Target, chromosome partitioning protein ParA from Vibrio vulnificus: MSQNNSSLIGEFSSLDSRIAETEENIRRLNVTLTKTYFHPQYLEHCRGYLAHYETVLEELKSLKKAKDKSKM

Starting antibody Fv, with its heavy chain (HC) and light chain (LC) each numbered sequentially: VH: QVQLVQSGAEVKKPGSSVKVSCKASGYNFLDSFISWVRQAPGQGLEWIGGIDAFVRFTNYNAKFQGRVTITVDKSTTTAYMELSSLRSEDTAVYFCARDDVFLKGNGFDVWGQGTTVTVSS VL: DIQMTQSPSSLSASVGDRVTITCKASQSVDNRLAWYQQKPGKAPKFLIYAASTRASGVPDRFSGSGSGTDFTLTISSLQPEDFATYFCQQQYGSSQTFGQGTKLEIK

Computed backbone of the complex, before any changes:
């Protein structure tokens, strides 16, 4: 029971932790994208990262929703 | 406390390369740029370039484009500056600095101690 | 590339004097200008940002003013520890250039 509980707790902690980290990365990139004094190549590079993290966040939230349903 | 600690002094021959390290501690390394600035003896400050440690985007002073490479190692929270094809006029103290312009709109608020690079025959 | 020109290149002054150092940009940098103090053998010290805002721990005898292309650092009453070299830095462009410096010496 404790090994199963540790695995389950670790799995939820990892997913919640990844969601929080991804949300922070998105916030950081949105702050960056208000800056207009950098080269267009830098801003384009940051937009690419933002789009990637927005996709990752959607996938992580879908995984969490599916896991929460399977437990109910 | 925020610290930047640089590698030790270097003596180099013309035509060689030098790689200076800058170890950051006391803050989230991904929340800032690291910029490199040099100062030749008796001269002013010259910005070389910088890197956004989070997205690894580099921006160089055009004077150094093609001779300088700035990188980071996120796992050791260390930035590096490598200058190639060294000449005697590259003799200088090389500083790294936390570039807080980017996130907070202020400036180079924390500086490394400097690394003396001497280029001579 | 935005060029920054300081004047004077050097000056001599006495303790208690009021001094001004100017910095001129080759194009507008809005208020995106910083000032640094450097003593021999040491890294620069952050003094002023956004043209006029003092960094933490900087005495109020240091003040900055200006916007656009013309900027001034003023020290209202020189202290012995203020004899140093002062640099402006534009922070508007991606290339963050410094002025050539102003050496402030004891008279």
């Amino acid at each position: 029971m404790s090994q199963n509980n540790s695995s389950l707790i670790g799995e939820f902690s990892s997913l919640d932790s990844r969601i929080a980290e991804t949300e922070e990365n998105i916030r950081r990139l949105n702050v960056t994208l208000t800056k207009t004094y950098f080269h267009p190549q830098y801003l384009e590079h940051c937009r690419g990262y933002l789009a990637h993290y927005e996709t990752v966040l959607e996938e992580l939230k879908s995984l969490k929703k599916a896991k929460d349903k399977s437990k109910m | 406390q925020v610290q930047l600690v640089q590698s030790g002094a270097e003596v180099k021959k013309p035509g060689s390369s030098v790689k200076v390290s800058c170890k950051a501690s006391g803050y989230n390394f991904l929340d800032s740029f690291i910029s490199w600035v040099r100062q030749a003896p008796g001269q002013g400050l010259e910005w070389i370039g910088g890197i956004d440690a989070f997205v690894r985007f580099t921006n160089y002073n055009a004077k150094f484009q093609g001779r300088v490479t700035i990188t980071v190692d996120k796992s050791t929270t260390t930035a590096y500056m490598e200058l190639s094809s060294l000449r005697s006029e590259d003799t200088a103290v090389y500083f790294c600095a936390r570039d807080d312009v980017f996130l907070k709109g202020n400036g180079f608020d924390v500086w490394g101690q400097g690394t003396t690079v001497t280029v001579s025959s | 590339d935005i060029q920054m020109t300081q004047s004077p290149s050097s000056l001599s002054a006495s303790v208690g004097d009021r001094v001004t150092i100017t910095c001129k940009a080759s194009q507008s940098v809005d208020n995106r200008l910083a000032w640094y103090q450097q003593k021999p053998g040491k890294a620069p010290k952050f003094l002023i940002y956004a043209a006029s805002t003092r960094a933490s721990g900087v005495p109020d005898r240091f003040s900055g003013s200006g916007s656009g292309t013309d900027f001034t650092l003023t020290i209202s009453s020189l202290q012995p520890e203020d004899f140093a070299t002062y640099f402006c830095q534009q922070q508007y462009g991606s290339s963050q250039t410094f002025g050539q410096g102003t050496k402030l010496e004891i008279k």

All structures and binding effects described here are computed predictions, and none has been measured.

## Mutant 1

It seems that HC F57L + HC F102Q, placed in the template (the best design so far, here the starting Fv), is unfavorable to predicted binding. Leucine at HC 57 still meets target Y42 and H45 but misses Q41. HC F102 rests against target F38 and Y42, whereas glutamine finds no lasting partner. The binder shifts, and HC V55 loses its hold on target H45. New contacts, including a salt bridge from HC D52 to target R28, apparently cannot make up for the lost aromatic surface.

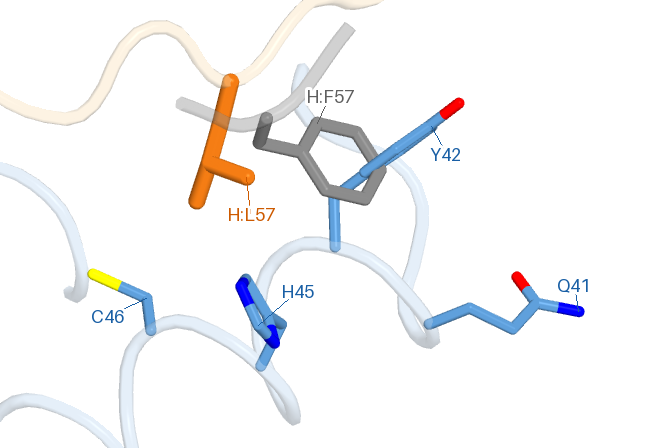
HC F57L beside target Q41, Y42 and H45, with the old side chain in gray, the new one in orange and target residues in blue. Here and below, any dashes link polar atoms that lie close in one sampled model; a bond that most other predictions lack is treated as absent in the text.

## Mutant 2

What HC D31Q + HC V55L + LC Y92F + LC S94T does, basically, is sharply reduce predicted binding. In the template, HC D31 pairs with target R28, HC V55 sits against H45 and Y49, LC Y92 grazes Y37 and LC S94 touches H39. The mutant cannot be placed reliably, so the lost charge and the extra bulk at HC 55 are only possible causes.

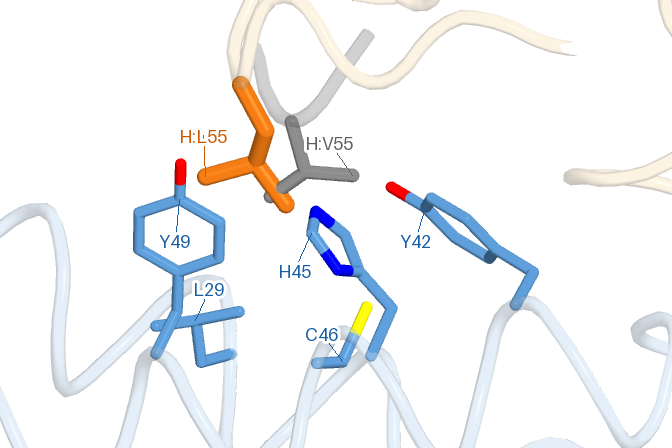
HC V55L among target L29, Y42, H45 and Y49.

## Mutant 3

Compared with the template, HC F33M + HC D52A produces much looser predicted binding. Both original side chains lie against target Y42, and HC D52 also hydrogen-bonds to it. No dependable binding mode emerges. Alanine cannot make that bond and methionine has no ring, so weakened support for target Y42 is a plausible reason.

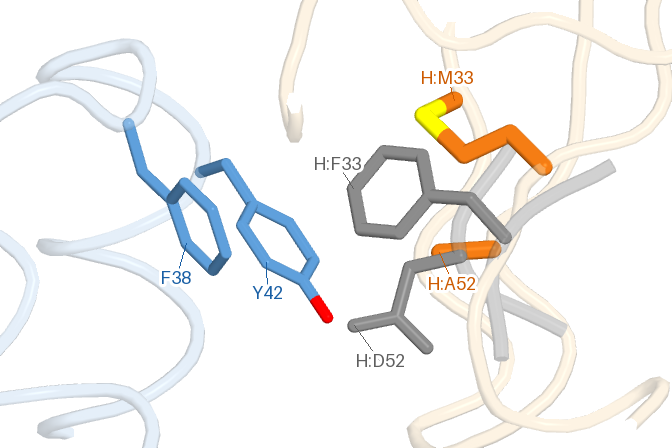
HC F33M + HC D52A near target F38 and Y42.

## Mutant 4

For HC D52T + HC F57R against the template, the prediction is far worse, and the binder's position is uncertain. Threonine removes the carboxylate that bonds to target Y42. Arginine puts a flexible, charged chain where HC F57 covers target Q41, Y42 and H45. Either could disturb the fit along this helix.

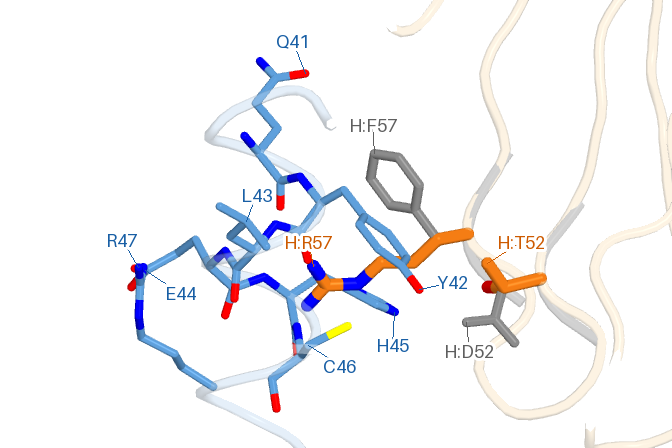
HC D52T + HC F57R laid onto the template's pose, near target Q41, Y42 and H45.

## Mutant 5

HC V55P + HC D100N + LC Q91L + LC S94G, when placed in the template, appears strongly unfavorable to modelled binding. No convincing complex results. HC V55 makes a backbone hydrogen bond to target H45, which proline, being rigid and lacking an amide hydrogen, might disrupt. Glycine removes the LC 94 side chain next to target H39. HC D100 and LC Q91 have no stable target contacts, so any effect there may be indirect.

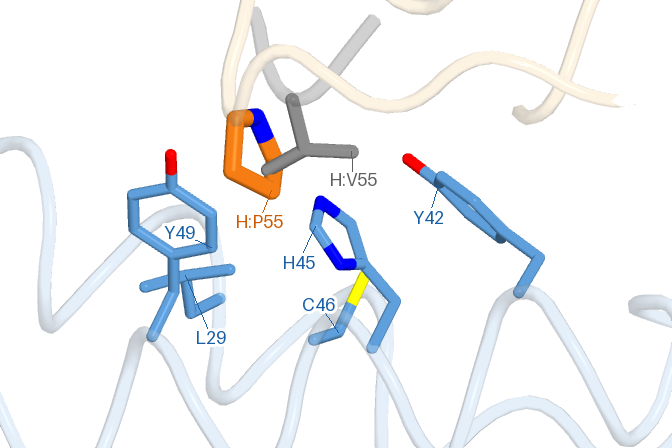
HC V55P with target Y42, H45, C46 and Y49.

## Mutant 6

What HC F33R + HC V55F + LC R32Y + LC Q91I does is greatly weaken predicted binding. In the template, HC F33 contacts target Y42, HC V55 contacts H45 and Y49, and LC R32 contacts Y37. Phenylalanine may be too large for the valine's site, but without a trustworthy model of the complex, the contacts cannot settle the cause.

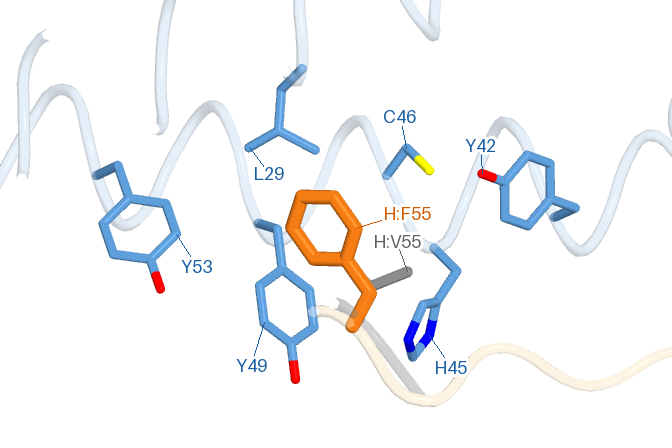
HC V55F laid onto the template's pose, among target L29, H45, Y49 and Y53.

## Mutant 7

HC D31N + HC F102W in the binder produces tighter predicted binding than the template. At HC 31, the salt bridge to target R28 becomes a neutral hydrogen bond. HC 102 leaves target F38 and Y42 to lie along E24, R27, R28 and V31, where the broad indole can plausibly cover the valine and the aliphatic stems of the charged residues.

Elsewhere, HC N59 gains a hydrogen bond to target Y37, and the backbones of HC V101 and HC G105 bond to target K35. Neither substitution is tested alone, and both carry forward into the new template.

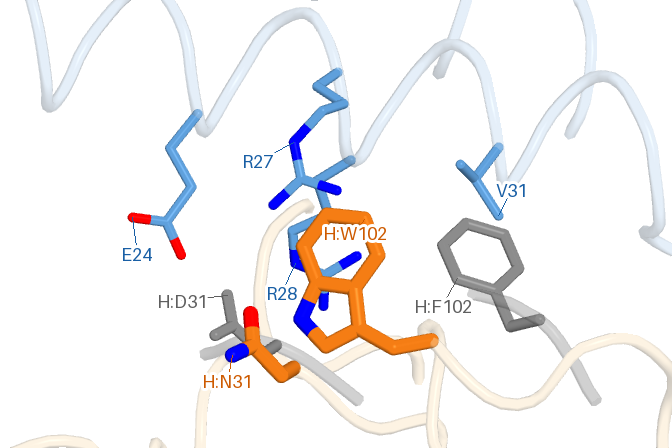
HC D31N + HC F102W with target E24, R27, R28 and V31, the old binder laid onto the new pose.

## Mutant 8

Set against the new template, HC W102F + HC L103S + HC G105I + LC R32Y is predicted to be worse. Phenylalanine keeps the tryptophan's partners, and HC 103 and 105 keep their backbone bonds to target K35. The clearer change is at LC 32: arginine bonds to the backbone of target T34, K35 and T36, while tyrosine bonds only to T36. HC N31 also loses its bond to target R28. These losses may outweigh gains such as a bond from HC D99 to target Y37.

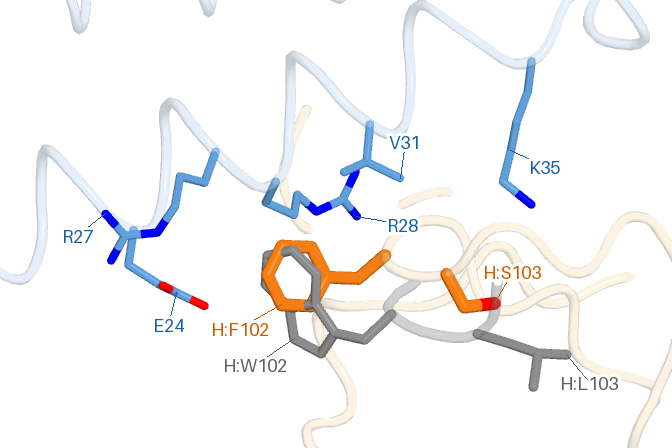
HC W102F + HC L103S near target E24, R27, R28, V31 and K35.

## Mutant 9

It seems that HC N31Q + HC F54I + LC R32S + LC S94L is highly unfavorable to the template's predicted binding. HC Q31 touches target R28 without the asparagine's hydrogen bond, and HC I54 keeps target N25, R28 and L29 but loses Y53. Serine at LC 32, probably too short, gives up the target's T34–T36 stretch. LC 94 moves from target H39 to F38 as the binder repositions. The cost may be spread across these sites.

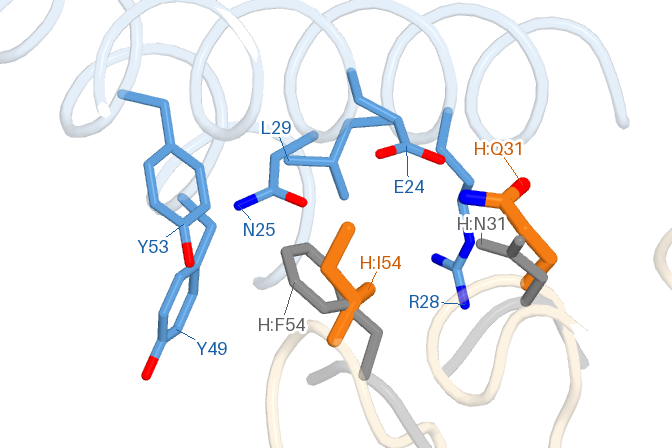
HC N31Q + HC F54I with target N25, R28, L29 and Y53.

## Mutant 10

What HC F57L + LC R32N + LC Y92L + LC S94E does, basically, is cut predicted binding steeply. All the replaced residues touch the same target loop in the template: HC F57 and LC S94 at H39, LC R32 around K35, and LC Y92 at F38. Reshaping so much of that surface together may undo the fit, though the mutant's placement is too uncertain to show this.

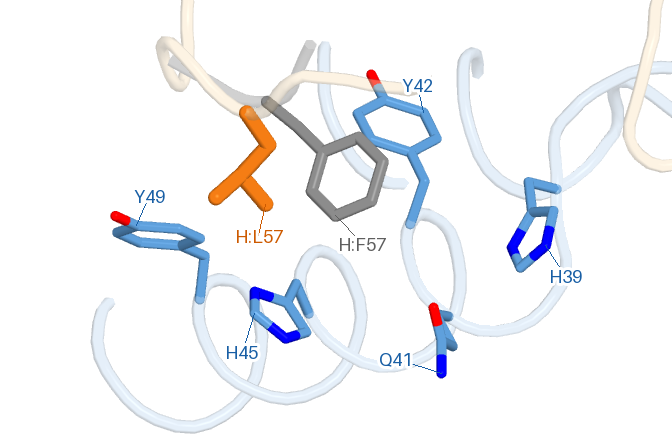
HC F57L beside target H39, Q41, Y42 and H45.

## Mutant 11

Relative to the template, HC D99E + HC V101L produces looser computed binding. HC D99 forms a salt bridge with target K35, while the longer glutamate turns to Y37 and F38. Leucine at HC 101 keeps target R28 and adds packing against K35 and F38, but loses the backbone bond to K35. Trading polar bonds to this lysine for packing may be a poor exchange, and the bonds from HC N31 to target R28 and HC N59 to target Y37 also disappear.

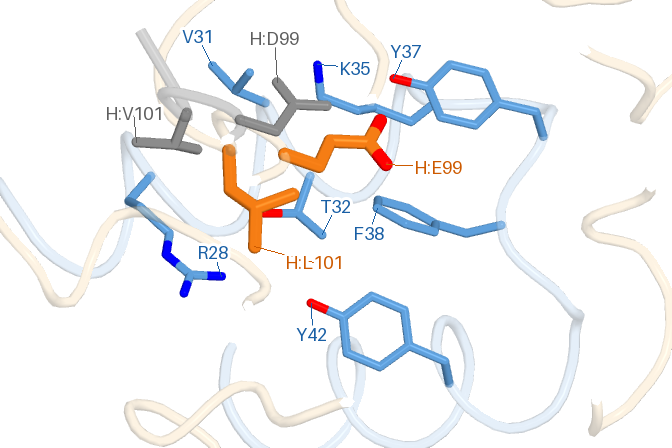
HC D99E + HC V101L among target R28, K35, Y37 and F38.

## Mutant 12

For HC F54L + HC V101L + HC W102S + HC N106D against the template, the prediction is better. HC L54 keeps the phenylalanine's partners, target N25, R28, L29 and Y53. HC L101 stays on target R28 without the backbone bond to K35, and HC S102 only skims the helix that tryptophan covered. HC 106 exchanges a hydrogen bond to the backbone of target K35 for a salt bridge with its side chain. HC N31 now bonds to target E24 and leans on R28.

The new charge pair may offset the lost contacts, although no mutant isolates it. All four substitutions carry forward into the template.

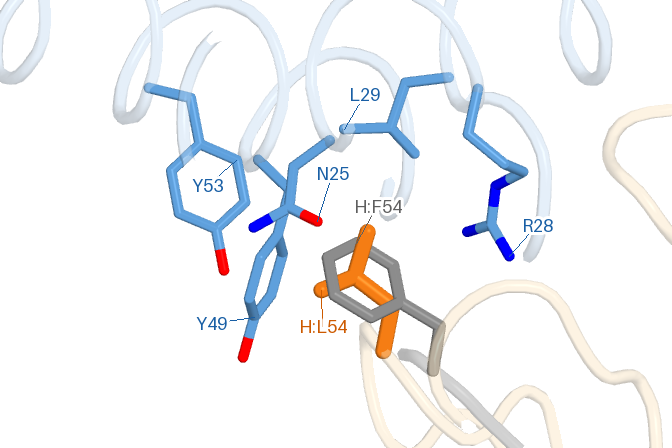
HC F54L with target N25, R28, L29 and Y53.

## Mutant 13

HC L30Y + HC V55K + HC F57S + LC Y92W, placed in this template, appears very unfavorable to predicted binding, and no reliable complex emerges. Lysine brings charge to the valine's site by target H45 and Y49, and serine removes the ring covering Q41, Y42 and H45. These seem likelier causes than the changes at HC L30, which bonds to target R28 through its backbone, or LC Y92, which only brushes the target loop.

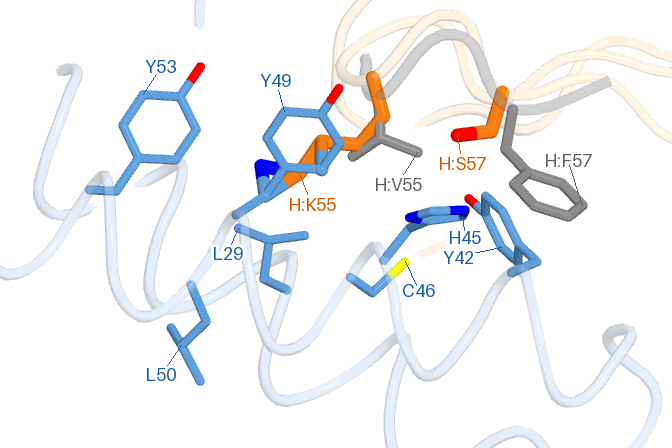
HC V55K + HC F57S near target Y42, H45, C46 and Y49.

## Mutant 14

What HC V55H + HC K104D + LC R32W + LC S94T does is severely reduce expected binding. Histidine is larger and more polar than the valine beside target H45 and Y49, and tryptophan may not reproduce the way LC R32 bonds to target T36 while resting on Y37. HC K104 is marginal to the interface, and LC S94 touches target H39. The mutant's binding mode is unresolved, so these readings are tentative.

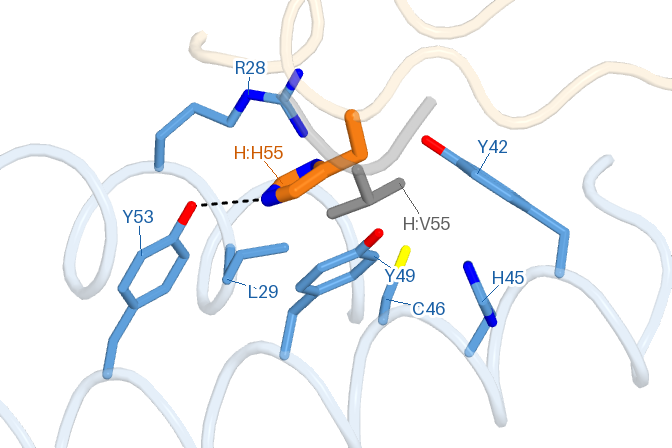
HC V55H among target L29, Y42, H45 and Y49.

## Mutant 15

HC L54V + LC R32Y, when compared with the template, produces far looser predicted binding. Valine loses target L29 but gains a backbone bond to Y53. Tyrosine, like the arginine it replaces, engages target T36 and Y37. HC F57 loses target Q41, while HC V55 and HC L101 pick up contacts. The shorter reach at HC 54 may matter, but these modest changes do not explain so large a drop.

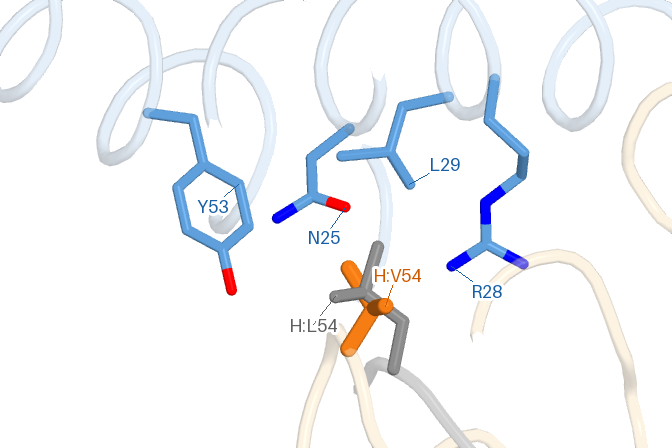
HC L54V with target N25, R28, L29 and Y53.

## Mutant 16

Against the template, HC N31D + HC F33Y comes out worse in the prediction. HC N31 hydrogen-bonds to target E24, whereas aspartate, though still touching R28, sets a negative charge close to that glutamate. HC 33 goes from a faint contact with target Y42 to nothing persistent. Repulsion is a likely contributor, but a cost from the tyrosine cannot be excluded.

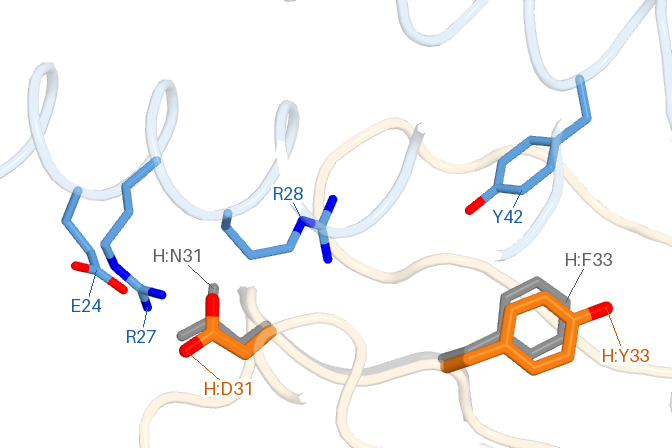
HC N31D + HC F33Y near target E24, R27, R28 and Y42.

## Final design

The best design is mutant 12, which is predicted to bind far better than the starting Fv and has a confidently modelled interface. It differs from the start by HC D31N + HC F54L + HC V101L + HC F102S + HC N106D.

Final sequence: VH: QVQLVQSGAEVKKPGSSVKVSCKASGYNFLNSFISWVRQAPGQGLEWIGGIDALVRFTNYNAKFQGRVTITVDKSTTTAYMELSSLRSEDTAVYFCARDDLSLKGDGFDVWGQGTTVTVSS VL: DIQMTQSPSSLSASVGDRVTITCKASQSVDNRLAWYQQKPGKAPKFLIYAASTRASGVPDRFSGSGSGTDFTLTISSLQPEDFATYFCQQQYGSSQTFGQGTKLEIK

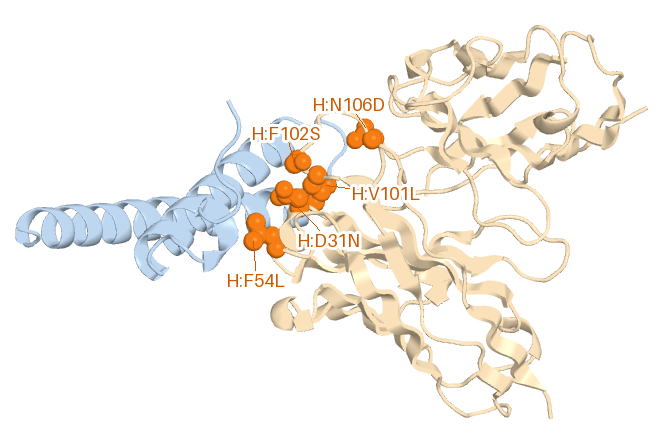
The whole final complex, with the target in pale blue, the binder in pale orange and the side chains that differ from the start as orange spheres.

## What the target wants

The predictions favor a mostly hydrophobic CDR-H2 against the target's helices. That means leucine or phenylalanine at HC 54 to reach target L29 and Y53, a compact valine at HC 55 beside H45 and Y49, and an aromatic ring at HC 57 across Q41, Y42 and H45. HC D52 supplies a carboxylate for target R28 and Y42.

Around this core, they favor a neutral amide, asparagine, at HC 31 near target E24, and an acidic partner for target K35, provided in the final design by HC D106. Arginine at LC 32 holds target T36 and Y37, and a small serine at LC 94 meets H39. HC L101 rests on target R28, while HC 102 need not be bulky in this setting.

The predictions argue against larger, charged or proline residues at HC 55, beta-branched residues at HC 54, an acid close to target E24, and replacing HC F33, HC D52, HC F57, LC R32 or LC S94. Every mutant combines substitutions, so these preferences are inferred from combinations.